# Refining a minibinder against a lasso peptide B2 protein, swap by swap

The target is a lasso peptide biosynthesis B2 protein from Streptomyces, or possibly one domain of it. Its binding site spans helices, strands and loops, with hydrophobic side chains lying among several arginines. The binder is a 73-residue miniprotein that meets this surface mostly with its strands. Every structure and every effect on binding described here was computed, not measured.

Target sequence: MHVLARVARLRVAVLRAVRRGAALATHRQALRARRDVTGSSTLCAGRYCLQRSLATALLCRMLGTWPTWCSGVRTPPFSAHARVEAEGRRVGEPADTASYRPLLTVPPTACEQAP

Starting binder: HLDQALAPADDGNKYVFLMKDADDDDWIYLGEADLSGIYDEEKDEYTLKIKDQNGNTVTVTATKEELKNMLNQ

This is the structural model for those sequences.
């Protein structure tokens, strides 16, 4: 159990490291990346929101930007969801995902260093 | 279509809240949960207090079955 939690935390730390140096993604850039991900992977086009959102952020990074990676929860029923946001907007998400309350976000580094 | 789990943290009443895509093996961390909340038997509602990344508490409910499934992974 402790090993699983440590690995899961490490994955978040990796995202925080990978985003360093990236420019803020625009909504158009993030949406384009999401479309490329869903167009090249049937799993990411479907119900695998965690893989889709991570792949979208990483593709943005390869192109020099970073969106805000977001995860959160909703009840009832109890459920979790992962997505990306850019310019304060959800990227390519159905309207009903607006009800998820954020728990963990990984925004561009510049957004966290603002005075 | 996500799986959620509560894994024991360092101390007894604290848990790490995790999620993964269904059929995947790779979990990711979402926050810390406190299971000292109250169970409302009439509504089948267990109150979960989950600390977000800023230390703020997000309070949500889960059914007994939902909580049991998260604890069993």
């Amino acid at each position: 159990m402790h090993v699983l939690a440590r690995v899961a935390r490490l994955r978040v730390a990796v995202l925080r490291a990978v985003r360093r140096g990236a420019a803020l993604a625009t909504h158009r850039q993030a949406l384009r990346a999401r479309r490329d991900v869903t167009g090249s992977s049937t799993l990411c086009a479907g119900r695998y929101c965690l893989q889709r959102s991570l792949a979208t952020a990483l593709l943005c990074r390869m192109l020099g930007t970073w969106p805000t990676w977001c995860s959160g929860v909703r009840t009832p029923p109890f459920s979790a969801h992962a997505r990306v946001e850019a310019e304060g907007r959800r990227v390519g998400e159905p309207a009903d995902t607006a009800s998820y309350r954020p728990l963990l976000t990984v925004p561009p580094t510049a957004c966290e260093q603002a005075p | 279509h996500l799986d959620q789990a509560l894994a024991p943290a360092d101390d007894g009443n604290k848990y790490v809240f995790l999620m993964k895509d269904a059929d995947d093996d790779d979990w990711i961390y979402l926050g810390e949960a406190d299971l000292s909340g109250i169970y409302d038997e009439e509504k089948d509602e267990y109150t979960l207090k989950i600390k977000d990344q800023n230390g703020n508490t997000v309070t949500v409910t889960a059914t007994k079955e939902e909580l049991k499934n998260m604890l069993n992974q």

Each variant was made from the best design so far and compared with it. Swaps always refer to binder residues.

## 1. Y29→F and D52→H

Binder Y29 lay against the target's helical A8, R9 and V12, while binder D52 touched target L103. Predicted affinity fell sharply, and the pair was dropped. F29 lost touch with target V12, H52 added target L104, and binder Q53 gave up its hydrogen bond to the target T105 backbone. Removing the hydroxyl or replacing the acid could each be responsible.

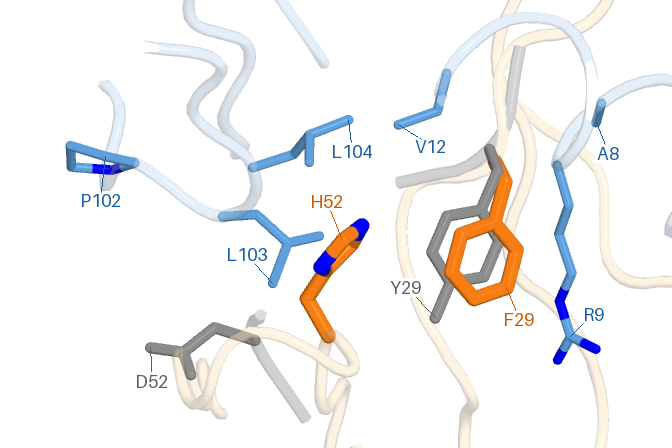
Y29→F and D52→H near target A8, R9, V12, L103 and L104, with old side chains in gray, new ones in orange and target residues in blue. Each close-up shows one of several predicted models, with close polar atoms joined by dashes; the description keeps to bonds found in a majority of the models.

## 2. Q4→E

Q4, on the binder's first strand, rested against target A80. The swap was predicted to weaken binding greatly and was discarded. The variant could not be placed reliably on the target, so its contacts are unknown. Glutamate has nearly the shape of glutamine, which points to the new charge or the loss of a hydrogen-bond donor.

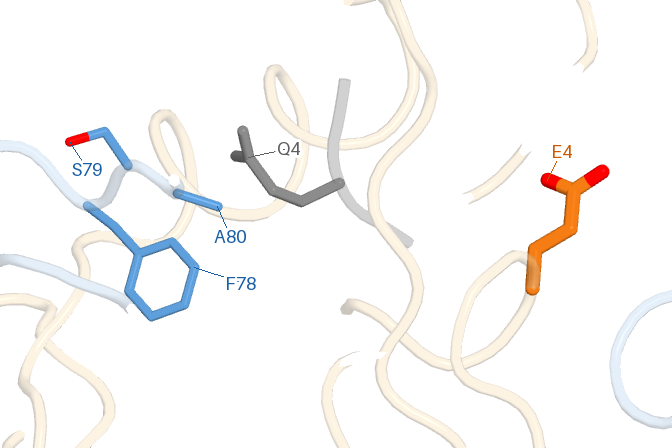
Q4→E laid onto the earlier design's pose, beside target F78, S79 and A80.

## 3. K20→D and I28→F

Binder K20 only grazed target L50, whereas binder I28 sat among target R11, V12, L50 and W69. This variant was inferior by the score and was not kept. D20 remained peripheral, and F28 reached further, adding target L15 and L54. The wider contact did not pay off, perhaps because the rigid ring fitted awkwardly or the charge reversal carried a cost.

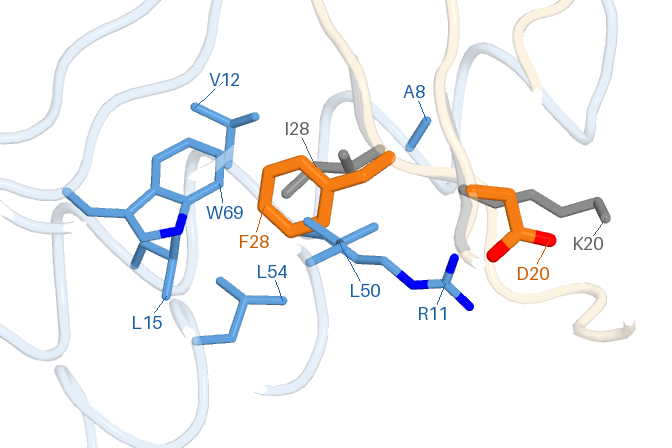
K20→D and I28→F with target R11, V12, L15, L50, L54 and W69.

## 4. Q53→K

In a binder loop, Q53 paired backbone to backbone with target L103, touched target L104 and T105, and hydrogen-bonded to T105. With lysine there, the modelled interaction got weaker, so glutamine stayed. K53 kept the backbone pairing but lost the L104 contact and the bonds to T105. An amide both donates and accepts hydrogen bonds, which probably suited this strand edge better.

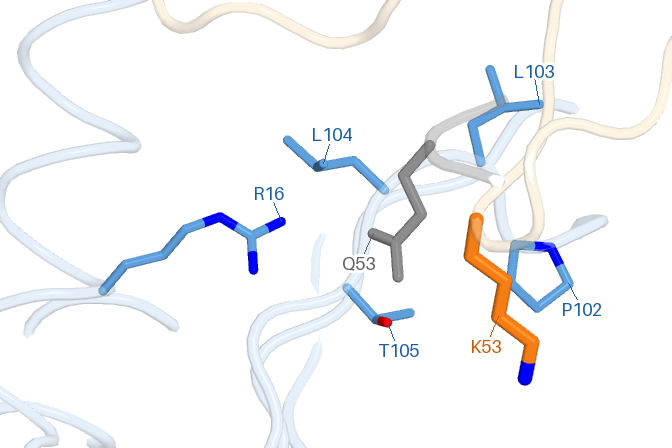
Q53→K beside target L103, L104 and T105.

## 5. D24→F

Binder D24, also in a loop, just brushed target Q51. Predicted affinity was essentially unchanged, and the swap was not adopted. F24 settled against target Y48 and Q51, and binder D23 formed a salt bridge with target R47. The new contacts may only have offset the cost of putting an oily ring on a loop.

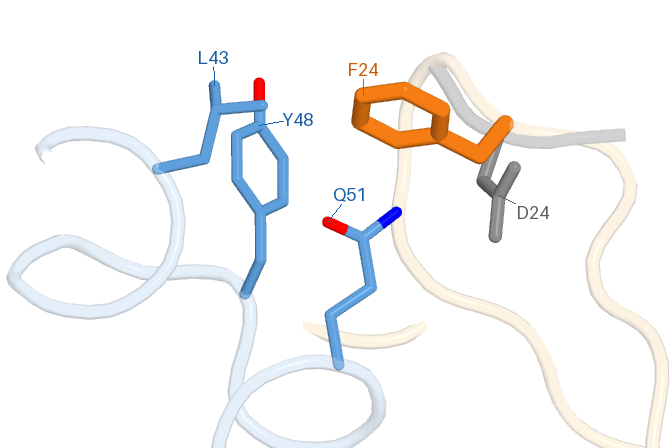
D24→F near target Y48 and Q51.

## 6. Q4→D

Here Q4, the binder's contact with target A80, became a shorter, acidic residue. Predicted affinity fell steeply, with no dependable placement on the target, and Q4 was retained. Acids of both lengths had now fared badly, suggesting that the trouble lay in the carboxylate more than in its reach.

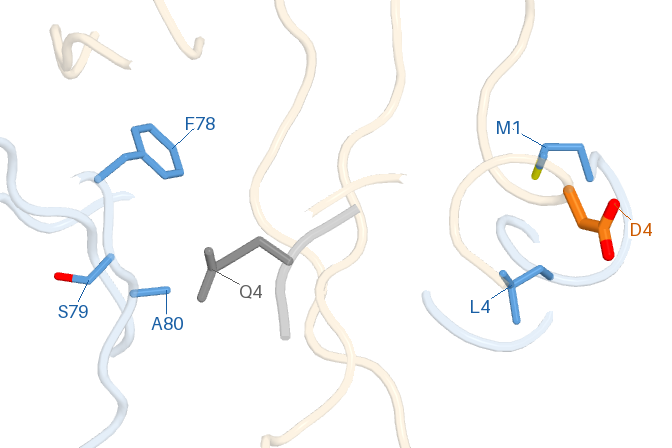
Q4→D laid onto the earlier design's pose, near target F78, S79 and A80.

## 7. F17→E

From the binder's second strand, F17 pressed against target V73, F78 and L103. The variant was far inferior by the score and was set aside. No trustworthy binding arrangement emerged. A likely reason is that a charge among these hydrophobic side chains must shed its water without finding a partner.

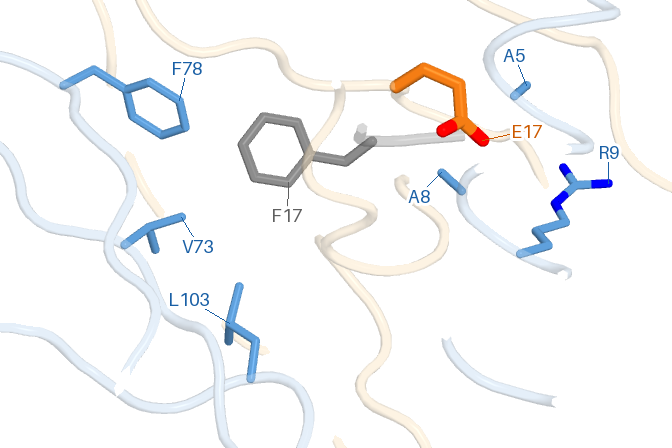
F17→E with target V73, F78 and L103.

## 8. E32→Y and V58→P

Binder E32 formed a salt bridge with target R9, and binder V58 touched target R101 and L103. Together the swaps were predicted to weaken binding, and neither was kept. Y32 made no lasting contact with the target, while P58 held only R101. The lost salt bridge may have mattered, as may proline, which lacks the backbone NH used in strand pairing.

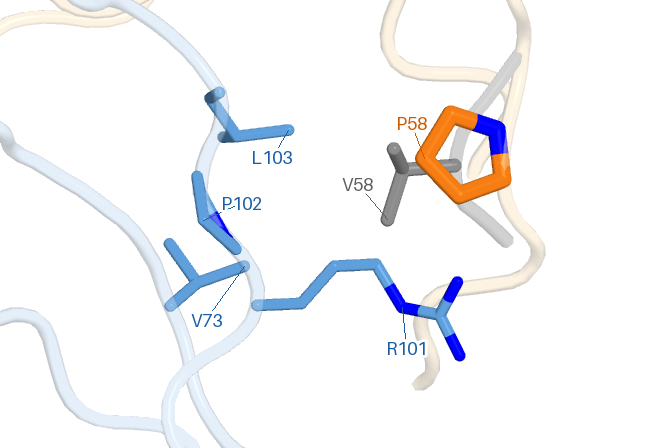
V58→P near target V73, R101 and L103.

## 9. I28→K

This swap put a positive charge where binder I28 met target R11, V12, L50 and W69. The modelled interaction got much weaker, and the variant was abandoned. K28 sat close to the like-charged R11 and no longer touched V12 or W69. Binder D26 and W27 also lost their backbone hydrogen bonds to R11, so repulsion probably disturbed the neighboring loop too.

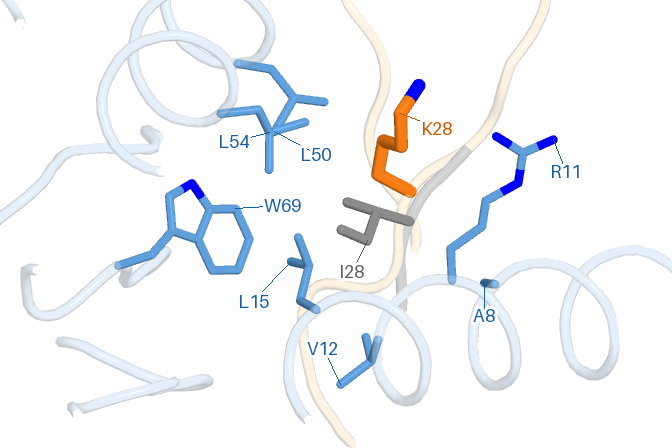
I28→K among target R11, V12, L50 and W69.

## 10. V60→R and E66→A

Binder V60 leaned on target T75 and F78. E66, in the binder's helix, touched the same F78 and hydrogen-bonded to its backbone. Predicted affinity fell heavily, so both original residues stayed. The complex could not be modelled with confidence. A bulky charge beside F78 and the removal of a hydrogen-bonding group are both plausible causes.

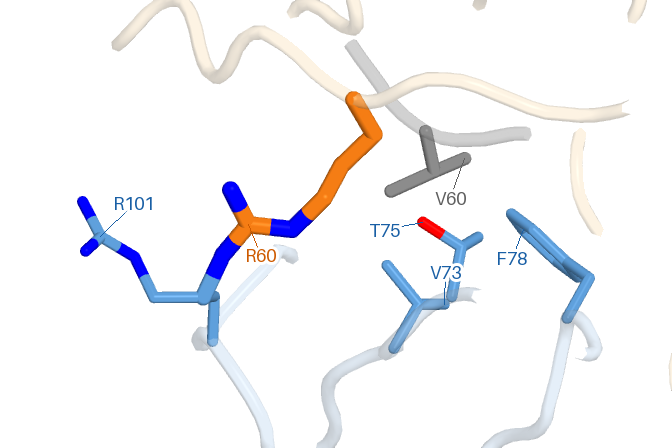
V60→R near target V73, T75, F78 and R101.

## 11. Q53→H

Histidine replaced binder Q53, which engaged target L103, L104 and T105. The result was inferior by the score and went no further. H53 touched only L104, losing both the backbone pairing and the bonds to T105. As with lysine, the predicted loss coincided with letting go of T105, suggesting that those polar contacts were useful.

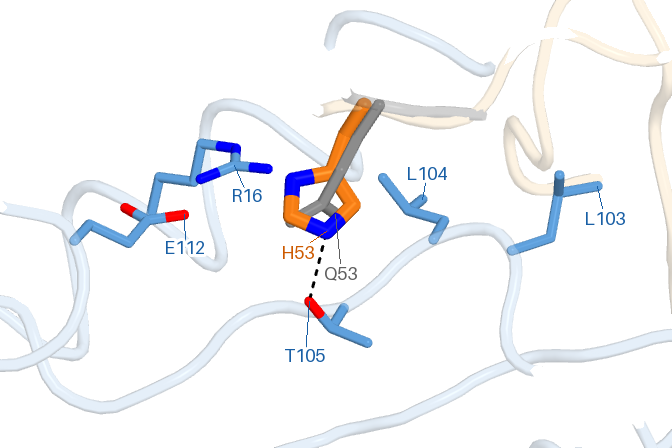
Q53→H beside target L103, L104 and T105.

## 12. V16→A and I28→M

Binder V16 touched target A5, and binder I28 occupied the patch formed by target R11, V12, L50 and W69. Predicted affinity rose, and this became the best design so far. A16 largely withdrew from A5, while M28 traded V12 for the target's L54. Further away, binder D52 and N54 gained hydrogen bonds to the backbones of target L104 and T105, respectively.

Uncharged and flexible, methionine may fit this patch without lysine's repulsion or phenylalanine's rigidity. The swaps came together, however, so neither can take the credit alone.

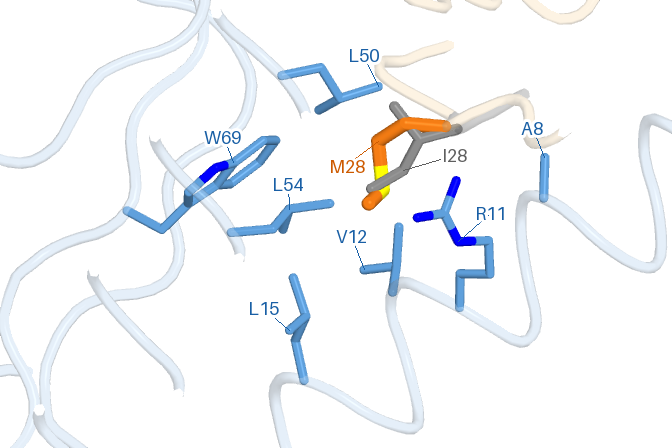
I28→M among target R11, V12, L50, L54 and W69.

## 13. D21→N

Binder D21 touched target Y48 and L50 and hydrogen-bonded to the backbone of target C49, L50 and Q51, at the start of a helix. The swap was predicted to weaken binding severely and was rejected. N21 still touched Y48 and bonded to Q51, but the backbone network was gone. The first turn of a helix exposes NH groups and a partial positive charge, which a carboxylate probably satisfies far better than a neutral amide.

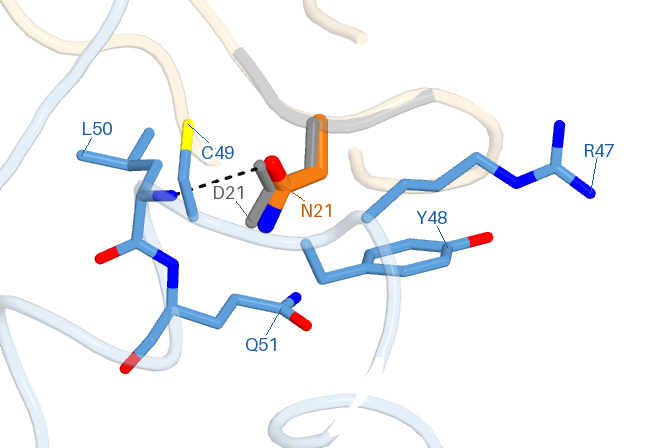
D21→N beside target Y48, C49, L50 and Q51.

## 14. T57→I

T57, on the binder's sixth strand, had no persistent contact with the target. The modelled interaction stayed about as strong, and threonine was left in place. I57 did not engage the target either, although a few nearby contacts lapsed. Both residues are β-branched and suit strands, which may explain the tolerance.

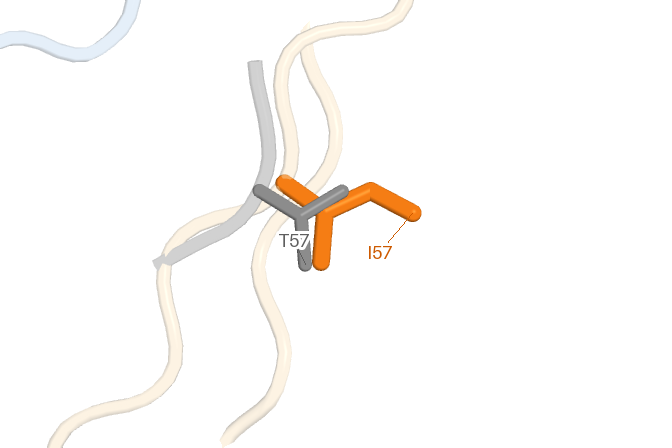
T57→I, with no target residue close enough to be drawn.

## 15. I50→V and V60→I

Binder I50 touched target L103, and binder V60 touched target T75 and F78. Predicted affinity fell a long way, and the pair was not carried forward. V50 still met L103, while I60 shifted from T75 to target V73. Binder A62 lost target F78, and binder D52 and N54 lost their bonds to the target backbone. Moving a little bulk between strands may have upset a close fit, though this variant could not show which swap mattered.

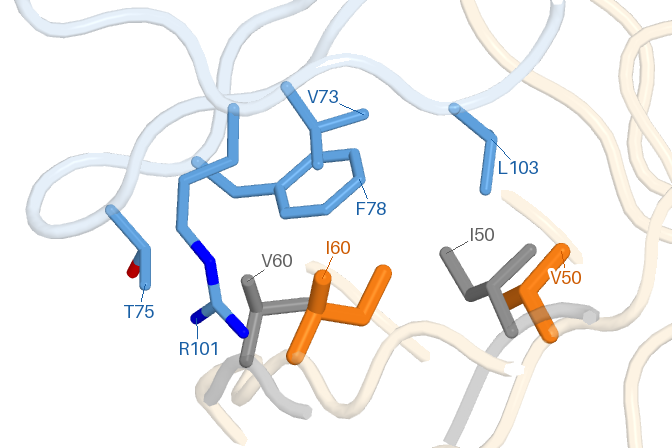
I50→V and V60→I with target V73, T75, F78 and L103.

## 16. A33→V

A33 lay on the binder's third strand, without a regular partner on the target. The variant was superior by the score and took over as the best design so far. V33 also stayed clear of the target, but binder Q4 gained a hydrogen bond to the target A80 backbone, and binder I50 reached target F78. The effect was presumably indirect: valine favors strands and may have steadied the binder's sheet.

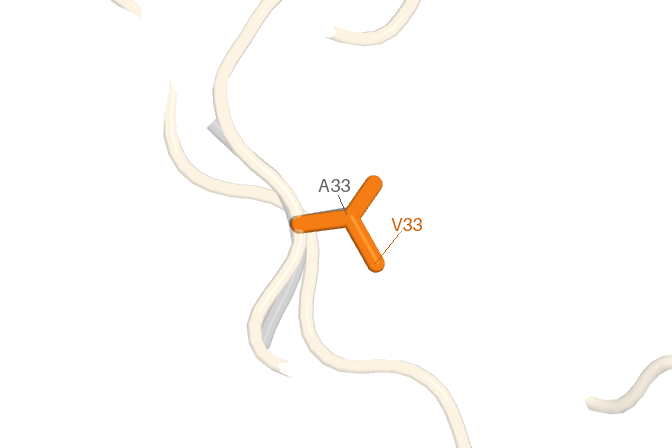
A33→V, with no target residue near enough to be shown.

## 17. Y29→L and T61→N

Binder Y29 covered target A8, R9 and V12 and by now also hydrogen-bonded to R9. Binder T61 bonded through its backbone to target T75. The modelled interaction got far weaker, and both swaps were dropped. L29 lost V12 and the bond to R9, whereas N61 preserved the T75 bond. Phenylalanine at position 29 had also lost V12, which hints that tyrosine matters, but neither replacement was tested alone.

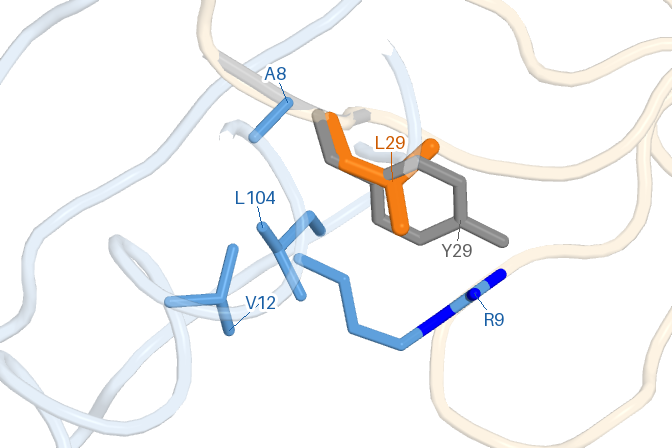
Y29→L against target A8, R9 and V12.

## 18. I50→V

Binder I50, now touching both target F78 and L103, was shortened by one carbon. This was predicted to weaken binding greatly, so isoleucine stayed. V50 no longer reached F78, binder L48 lost F78 as well, and binder D52 let go of target L104. That carbon probably filled space on which the neighboring contacts depended. The same swap may thus have been enough to cause the loss in variant 15.

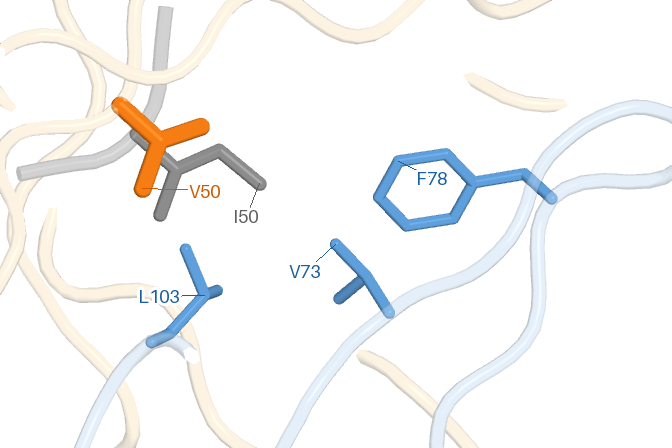
I50→V near target V73, F78 and L103.

## The resulting design

The best design overall was variant 16, carrying V16→A, I28→M and A33→V. Its predicted affinity was far above that of the starting binder, and its interface was modelled with confidence.

Final binder: HLDQALAPADDGNKYAFLMKDADDDDWMYLGEVDLSGIYDEEKDEYTLKIKDQNGNTVTVTATKEELKNMLNQ

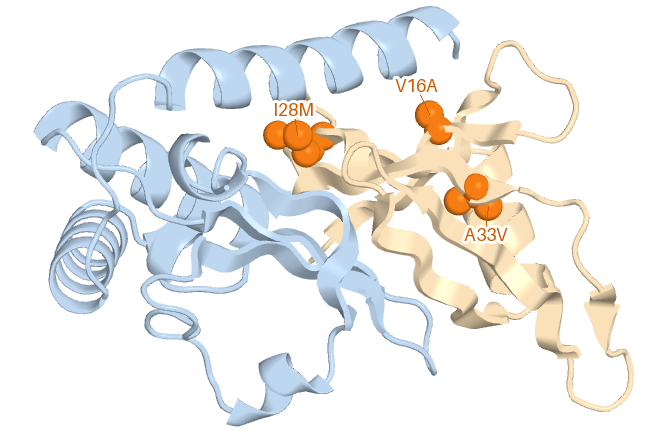
The whole final complex, with the target in pale blue, the binder in pale orange and the side chains that differ from the start as orange spheres.

## What this target wants from a binder

The predictions favor snug hydrophobic cover for target V73, F78 and L103, centered on binder F17 and I50 and supported by V60. They also favor aspartate at binder position 21, facing the backbone of target C49 to Q51. Beside target R11, L50, L54 and W69, the best design used a flexible, uncharged methionine at position 28, and it kept Y29 against the target's R9 helix. The evidence for M28, Y29 and V60 rests on paired swaps.

At the edges, the modelled interface relied on polar partners for the target backbone: binder Q4 for A80, and the binder loop around D52 to N54 for L103 to T105. Away from the target, valine was preferred to alanine at binder position 33.

The predictions argue against acids at binder positions 4 and 17, a positive charge at 28, a neutral amide at 21, a shorter side chain at 50, and lysine or histidine at 53. Extra contact alone, as with phenylalanine at 24, brought no predicted gain.